The target is L-serine ammonia-lyase from Campylobacterales.

Target sequence: MSNLSICKIGIGPSSSHTLGPLIAGNRFCELIAPKLESIAHITITLYGSLSLTGRGHLSDKAILWGLENLHAKTITKDLQAATLARVYDTKQLNLCGTKLIPFDSSSDIIFSDEFLPQHENALRIEAFSAQGAKVTSCTYFSIGGGFVKMSKS

Starting minibinder sequence: NLEARLEALRARAREIQRQIMEVMRELAEEEAKHGNPLVMGVQEFPGTADVEINVFRNDGGEIVDPRLTELEEQLNAVRRQIQALEAQ

Structure prediction before any mutation:
Amino acid sequence: MSNLSICKIGIGPSSSHTLGPLIAGNRFCELIAPKLESIAHITITLYGSLSLTGRGHLSDKAILWGLENLHAKTITKDLQAATLARVYDTKQLNLCGTKLIPFDSSSDIIFSDEFLPQHENALRIEAFSAQGAKVTSCTYFSIGGGFVKMSKS
Amino acid sequence: NLEARLEALRARAREIQRQIMEVMRELAEEEAKHGNPLVMGVQEFPGTADVEINVFRNDGGEIVDPRLTELEEQLNAVRRQIQALEAQ
Repeated sequence: MSNLSICKIGIGPSSSHTLGPLIAGNRFCELIAPKLESIAHITITLYGSLSLTGRGHLSDKAILWGLENLHAKTITKDLQAATLARVYDTKQLNLCGTKLIPFDSSSDIIFSDEFLPQHENALRIEAFSAQGAKVTSCTYFSIGGGFVKMSKS
Repeated sequence: NLEARLEALRARAREIQRQIMEVMRELAEEEAKHGNPLVMGVQEFPGTADVEINVFRNDGGEIVDPRLTELEEQLNAVRRQIQALEAQ
């Protein structure tokens, strides 16, 4: 087994806080691929449970990996680190793995205090043109996955 | 009056959204046997009230479920009515 992906490191099935955000990033890349030339800017908003735990770092990172078109089956520690270095050190995101855009995680990732009424695990990804026009907006809900022993009150 | 009608339509939209989440929970229960989440994307379009709902497995495969297709149509019908009333 040569691949130490976030899914395999997590021992068994991945959680809605990690694999779900990664899938959302991957699906967003598929959605924008025909329009990629017109996209200059991306924002990410985390809601509810993802906002609360995303400040613990992993959900927001998983979205970035998904947006660079990295997939659960083939992602490696080196690929993970390369994305984070690009975003944190040079303030760039290699959108869909093919287009470098400016990206500042401190302002382009928004941790909302709001819970969306549909589900506790929600995130929104929006793409904008260089003129600031919204090109694409999609809200993702991550449902199920990863049974973890929990105390319920 | 207009305000009461808007609230009734918004309440109907919330009920449709609840039904969508019930279907999603049922679909996710089957996938949970393998510990995988389902991801539901709700795409918005500038200039329209309509949304497009898509559901994805871990492997990237899309789930097509007639119940979700019907609920999406119902939701969009209500969303168009809300948009039309708000434009008044």

All structures and binding outcomes described here come from computation, and none has been measured.

Trial 1 changes the binder's first helix, with Q to D at position 17 and R to E at position 25. Q17 packs against target Q118, while R25 has no consistent partner. Together the mutations are predicted to stabilize the complex, and this variant becomes the working design. D17 stays against Q118, E25 forms a hydrogen bond to target H119, and binder G35 and P37 gain contact with target S15. A carboxylate may suit the histidine better than arginine does, though neither mutation is tested alone.

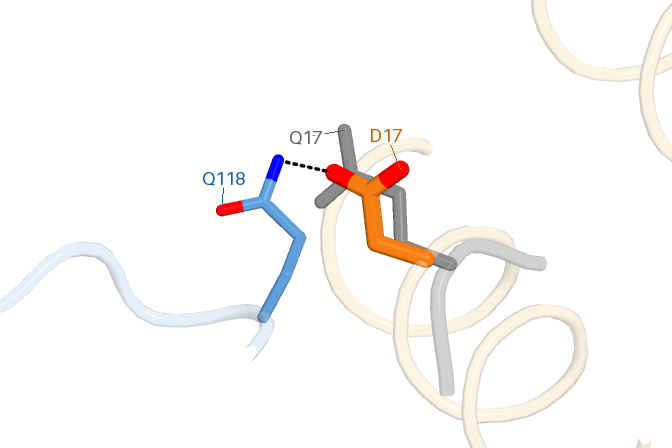
Q to D at position 17 beside target Q118, with the old side chain in gray, the new one in orange and the target in blue. The close-ups each come from a single predicted structure, whose polar contacts are dashed; the text follows the consensus of the predictions, so the two can differ.

Trial 2 combines E to R at position 25 with L to D at position 38. E25 hydrogen-bonds to target H119, and L38, in the binder's first strand, pairs backbone to backbone with target I143. The pair is predicted to destabilize the complex severely, and no reliable binding arrangement emerges. Since the starting design docks with R25, suspicion falls on D38, which would put a charge beside a hydrophobic target residue.

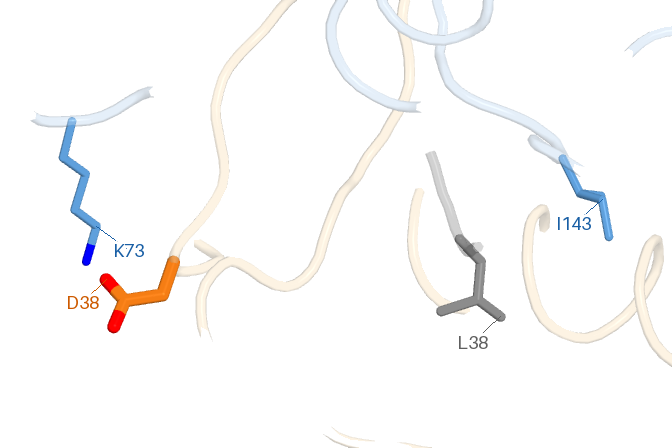
L to D at position 38, overlaid on the working design's pose, with target K73 and I143.

Trial 3 makes M to F at position 40 and R to Y at position 57. M40 shares a backbone hydrogen bond with target F141 and packs against it; R57, in the second strand, only grazes target I23. Strong destabilization is predicted, and the binder cannot be placed with confidence. Either new ring might crowd the interface, but this trial cannot separate them.

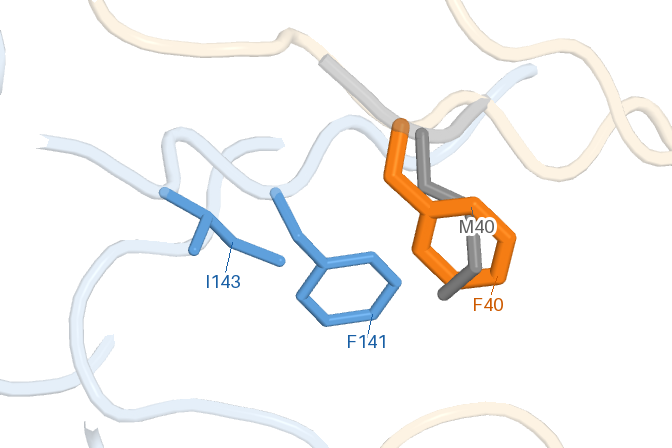
M to F at position 40, with target F141 and I143.

Trial 4 is a single mutation, L to F at position 38, where the backbone bonds to target I143. It is predicted to destabilize the complex greatly. The backbone bond survives, but binder E25 loses its bond to target H119 and binder N58 leaves target I23. These distant losses suggest that the bulkier ring disturbs how the binder sits.

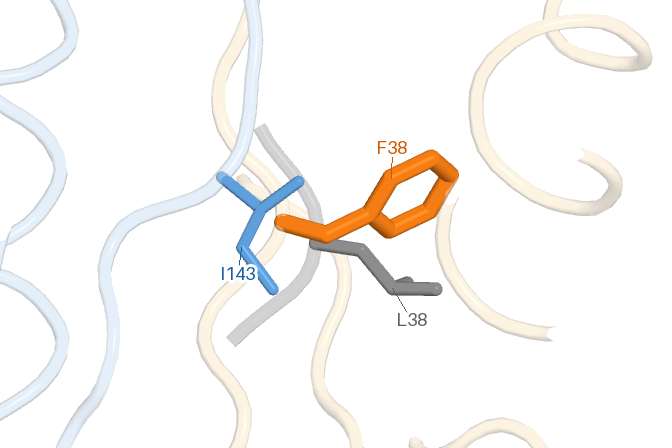
L to F at position 38, with target I143.

Trial 5 pairs L to V at position 38 with V to I at position 42. L38 bonds through its backbone to target I143, and V42 does the same with target T139 while packing on target F141. The variant is predicted to destabilize the complex. The new residues keep those contacts, and binder P37 reaches target G145, but the bond from binder E25 to target H119 disappears. Even conservative changes of shape may matter along this strand, although which one matters here is unresolved.

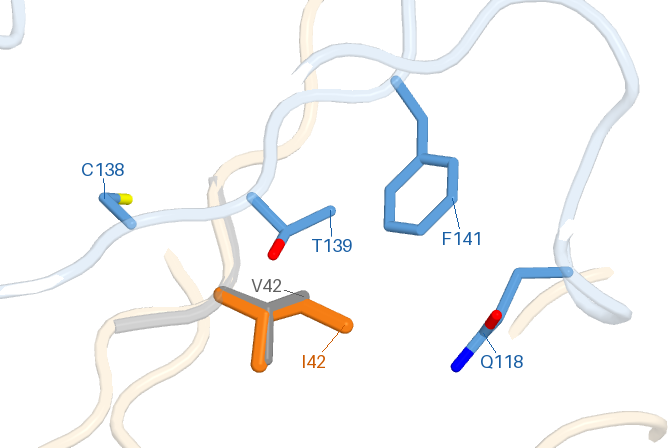
V to I at position 42, with target Q118, C138, T139 and F141.

In trial 6, the mutation is M to H at position 24, a helix residue that rests on target I143. The prediction is a much less stable complex. H24 finds no lasting contact and the binder shifts, taking its M21 off target I143 and its E25 away from target H119. A polar ring is probably a poor substitute for flexible, nonpolar methionine against isoleucine.

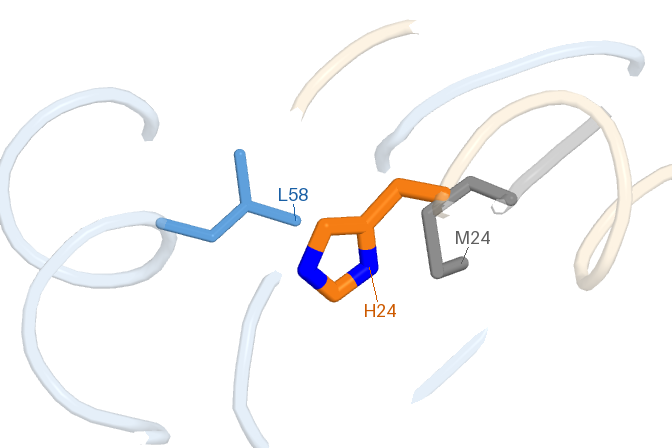
M to H at position 24, with the earlier binder overlaid on the variant's pose and target L58 drawn.

Trial 7 tests M to F at position 40 alone, at the residue that pairs with and packs on target F141. This is predicted to destabilize the complex sharply. F40 keeps both interactions and binder Q43 gains a hydrogen bond to target T136, but the binder helix loses contacts: D17 with target Q118, M21 with target I143 and E25 with target H119. The rigid ring likely displaces the helix, which could also account for trial 3.

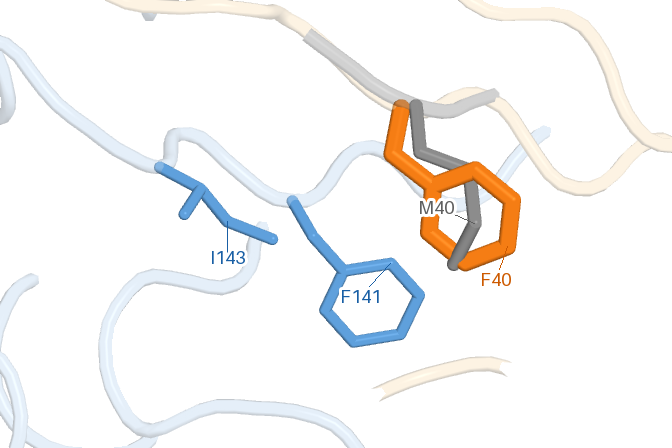
M to F at position 40 as a single mutation, with target F141 and I143.

Trial 8 introduces E to Y at position 25 and Q to E at position 43. E25 hydrogen-bonds to target H119, and Q43 lies against target L31. Predicted stability is essentially unchanged, and the working design is kept. Y25 packs on target H119 and I143, E43 remains on L31, and binder P37 picks up target G20. Aromatic packing may stand in for the hydrogen bond, unless the two mutations simply offset each other.

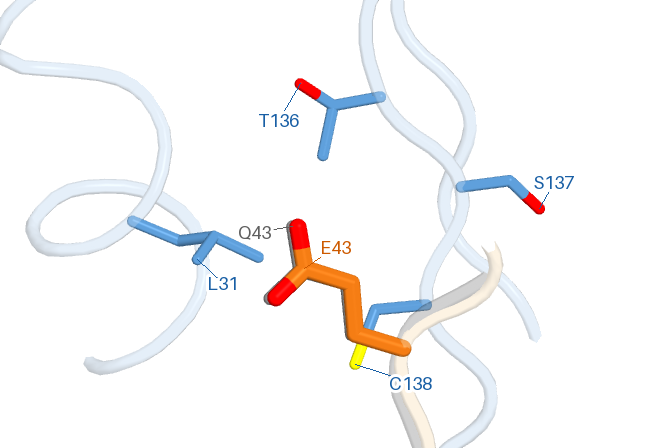
Q to E at position 43, with target L31, T136, S137 and C138.

Trial 9 makes M to F at position 40, G to W at position 41, E to D at position 44 and F to H at position 56. M40 pairs with target F141, G41 lightly brushes target C138, T139 and Y140, E44 bonds through its backbone to target S137, and F56 packs on target R27. The set is predicted to destabilize the complex heavily, leaving no dependable pose. F40 is damaging by itself, so little can be inferred about the other mutations.

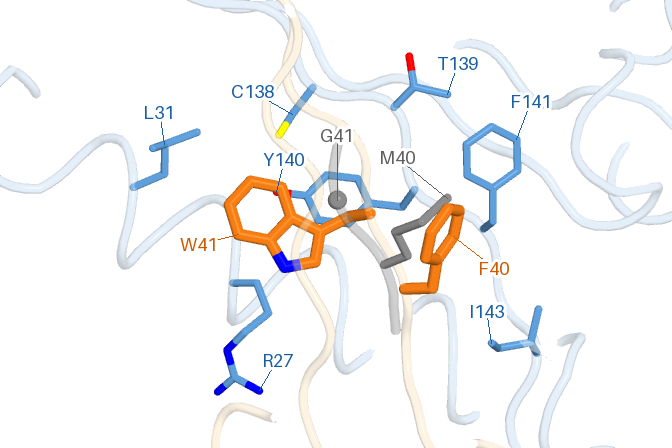
M to F at position 40 and G to W at position 41, with target R27, L31, C138, T139, Y140, F141 and I143.

Trial 10 makes G to K at position 41, where glycine scarcely meets target C138, T139 and Y140. The complex is predicted to be about as stable as before, and the mutation is not kept. K41 packs on C138 and Y140, and binder Q43 also reaches C138, while binder E25 loses its bond to target H119. There is evidently room for a side chain, but the gains and losses may cancel.

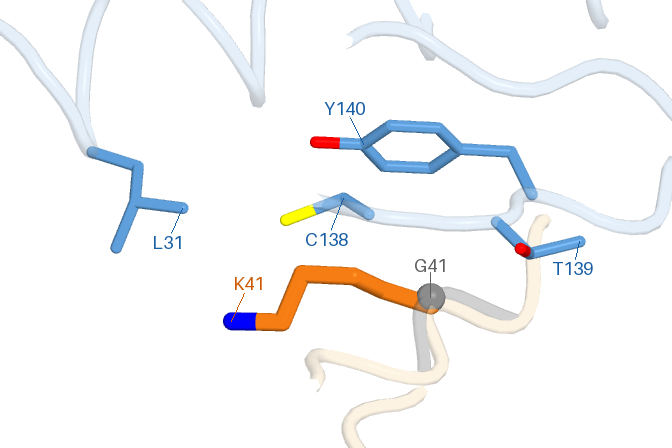
G to K at position 41, with target L31, C138, T139 and Y140.

Trial 11 takes the same glycine, with its faint contact along the target strand, and makes G to Q at position 41. This mutation is predicted to stabilize the complex and enters the working design. Q41 packs on target L31, C138 and Y140 and hydrogen-bonds to Y140. Binder Q43 gains target C138, and binder P37 gains target G145. A neutral side chain probably helps by filling the gap and by favoring strand geometry more than glycine does.

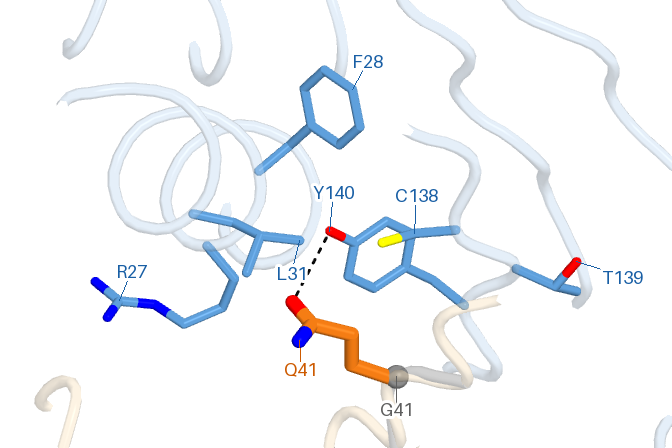
G to Q at position 41, with target R27, F28, L31, C138, T139 and Y140.

Trial 12 makes Q to H at position 41, replacing the glutamine that touches target L31, C138 and Y140. A large destabilization is predicted. H41 still packs on C138 and Y140, but lacks the L31 contact and the hydrogen bond to Y140. The stiff ring may fit the space poorly, as the lost contacts alone do not clearly explain so large an effect.

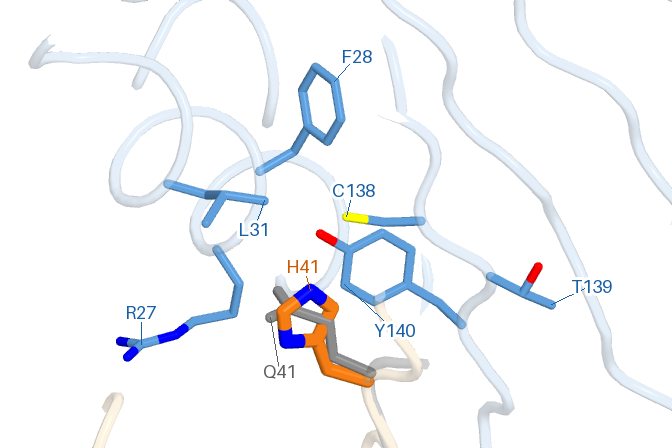
Q to H at position 41, with target R27, F28, L31, C138, T139 and Y140.

Trial 13 combines A to R at position 32, P to M at position 37, N to S at position 58 and V to E at position 64. In the binder's loops, P37 packs on target S15, L19 and G145, and N58 on target L19 and I23. Neither A32 nor V64 has a steady contact. The combination is predicted to stabilize the complex, and all of it is carried forward.

M37 spreads across target S15, S16, L19, G20 and S142. R32 just brushes target G145 and G146, S58 only skims target I11, L19 and I23, and E64 makes no lasting contact. Binder A28, G35 and V39 lose their contacts with target I143, S15 and A24, respectively. Methionine's reach between the target's helix and strand is a plausible source of the gain, but it is not isolated.

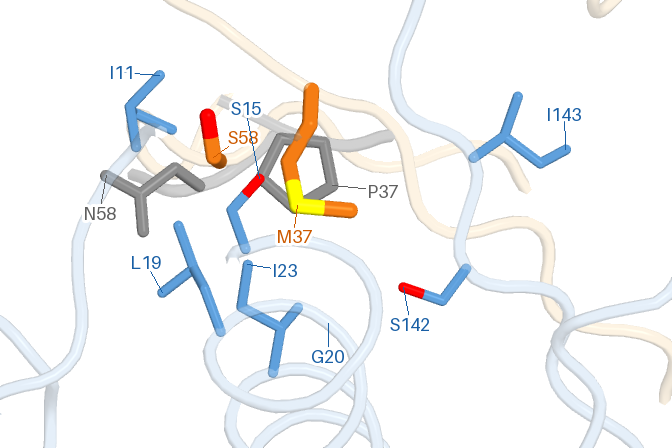
P to M at position 37 and N to S at position 58, with target I11, S15, L19, G20, I23, S142 and I143.

Trial 14 makes Q to A at position 41. In the current working design, Q41 packs on target C138 and Y140 and hydrogen-bonds to Y140. No appreciable change in stability is predicted, so glutamine stays. A41 packs only on Y140, and binder Q43 loses target C138. The hydrogen bond therefore seems dispensable here, and a methyl group may supply enough packing and backbone restraint.

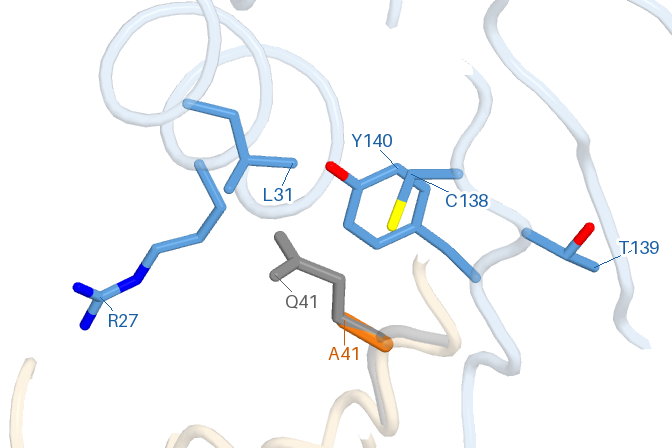
Q to A at position 41, with target R27, L31, C138, T139 and Y140.

Trial 15 makes M to G at position 37, L to N at position 38, Q to G at position 41 and E to A at position 62. M37 covers the target around L19 and S142, L38 pairs with target I143, Q41 sits on target C138 and Y140, and E62 has no regular partner. These mutations are predicted to destabilize the complex substantially. Both glycines barely reach the target, and A62 stays clear of it. N38 keeps the backbone bond and packs on I143, as binder A28 now does too. Lost packing at positions 37 and 41 and a floppier backbone are likely causes, though their shares are unknown.

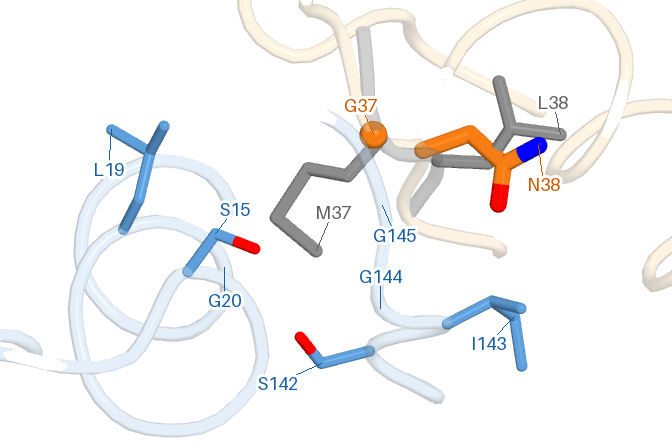
M to G at position 37 and L to N at position 38, with target S15, L19, G20, S142, I143, G144 and G145.

The best design overall comes from trial 13 and carries D17, E25, R32, M37, Q41, S58 and E64. It is predicted to form a far more stable complex than the starting design, with a confidently modelled interface.

Final sequence: NLEARLEALRARAREIDRQIMEVMEELAEEERKHGNMLVMQVQEFPGTADVEINVFRSDGGEIEDPRLTELEEQLNAVRRQIQALEAQ

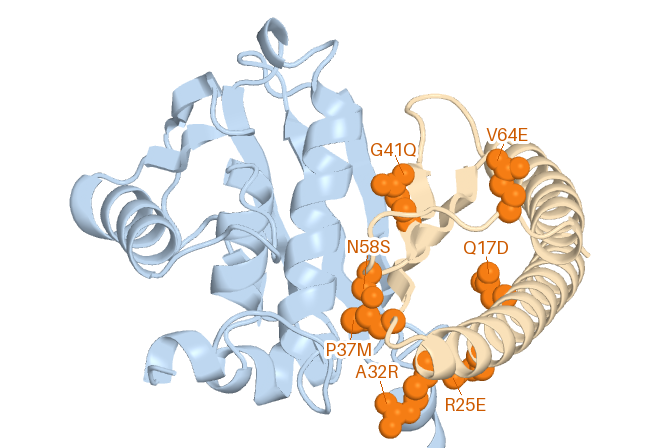
The final complex, with the target in pale blue, the binder in pale orange and side chains that differ from the start as orange spheres.

The predictions favor a binder strand that pairs with the target's own, through backbone bonds from binder positions 38, 40, 42 and 44 to target I143, F141, T139 and S137. Along it, they favor leucine at 38, methionine at 40 and small hydrophobic valines at 39 and 42. Position 41 does well with glutamine or alanine against target Y140. Just before the strand, the best design lays a long, nonpolar methionine at 37 across target L19 and S142.

On the binder helix, flexible M21 and M24 cover target I143, and D17 meets target Q118. The bond from binder E25 to target H119 appears optional and is not a steady contact in the final model. On the strand's other flank, binder Q43 rests on target L31 and C138, while binder F56 and the G60 backbone engage target R27.

The predictions argue most clearly against phenylalanine at binder positions 38 or 40 and histidine at 24 or 41. With less certainty, they also disfavor aspartate or asparagine at 38 and stripping positions 37 and 41 back to glycine.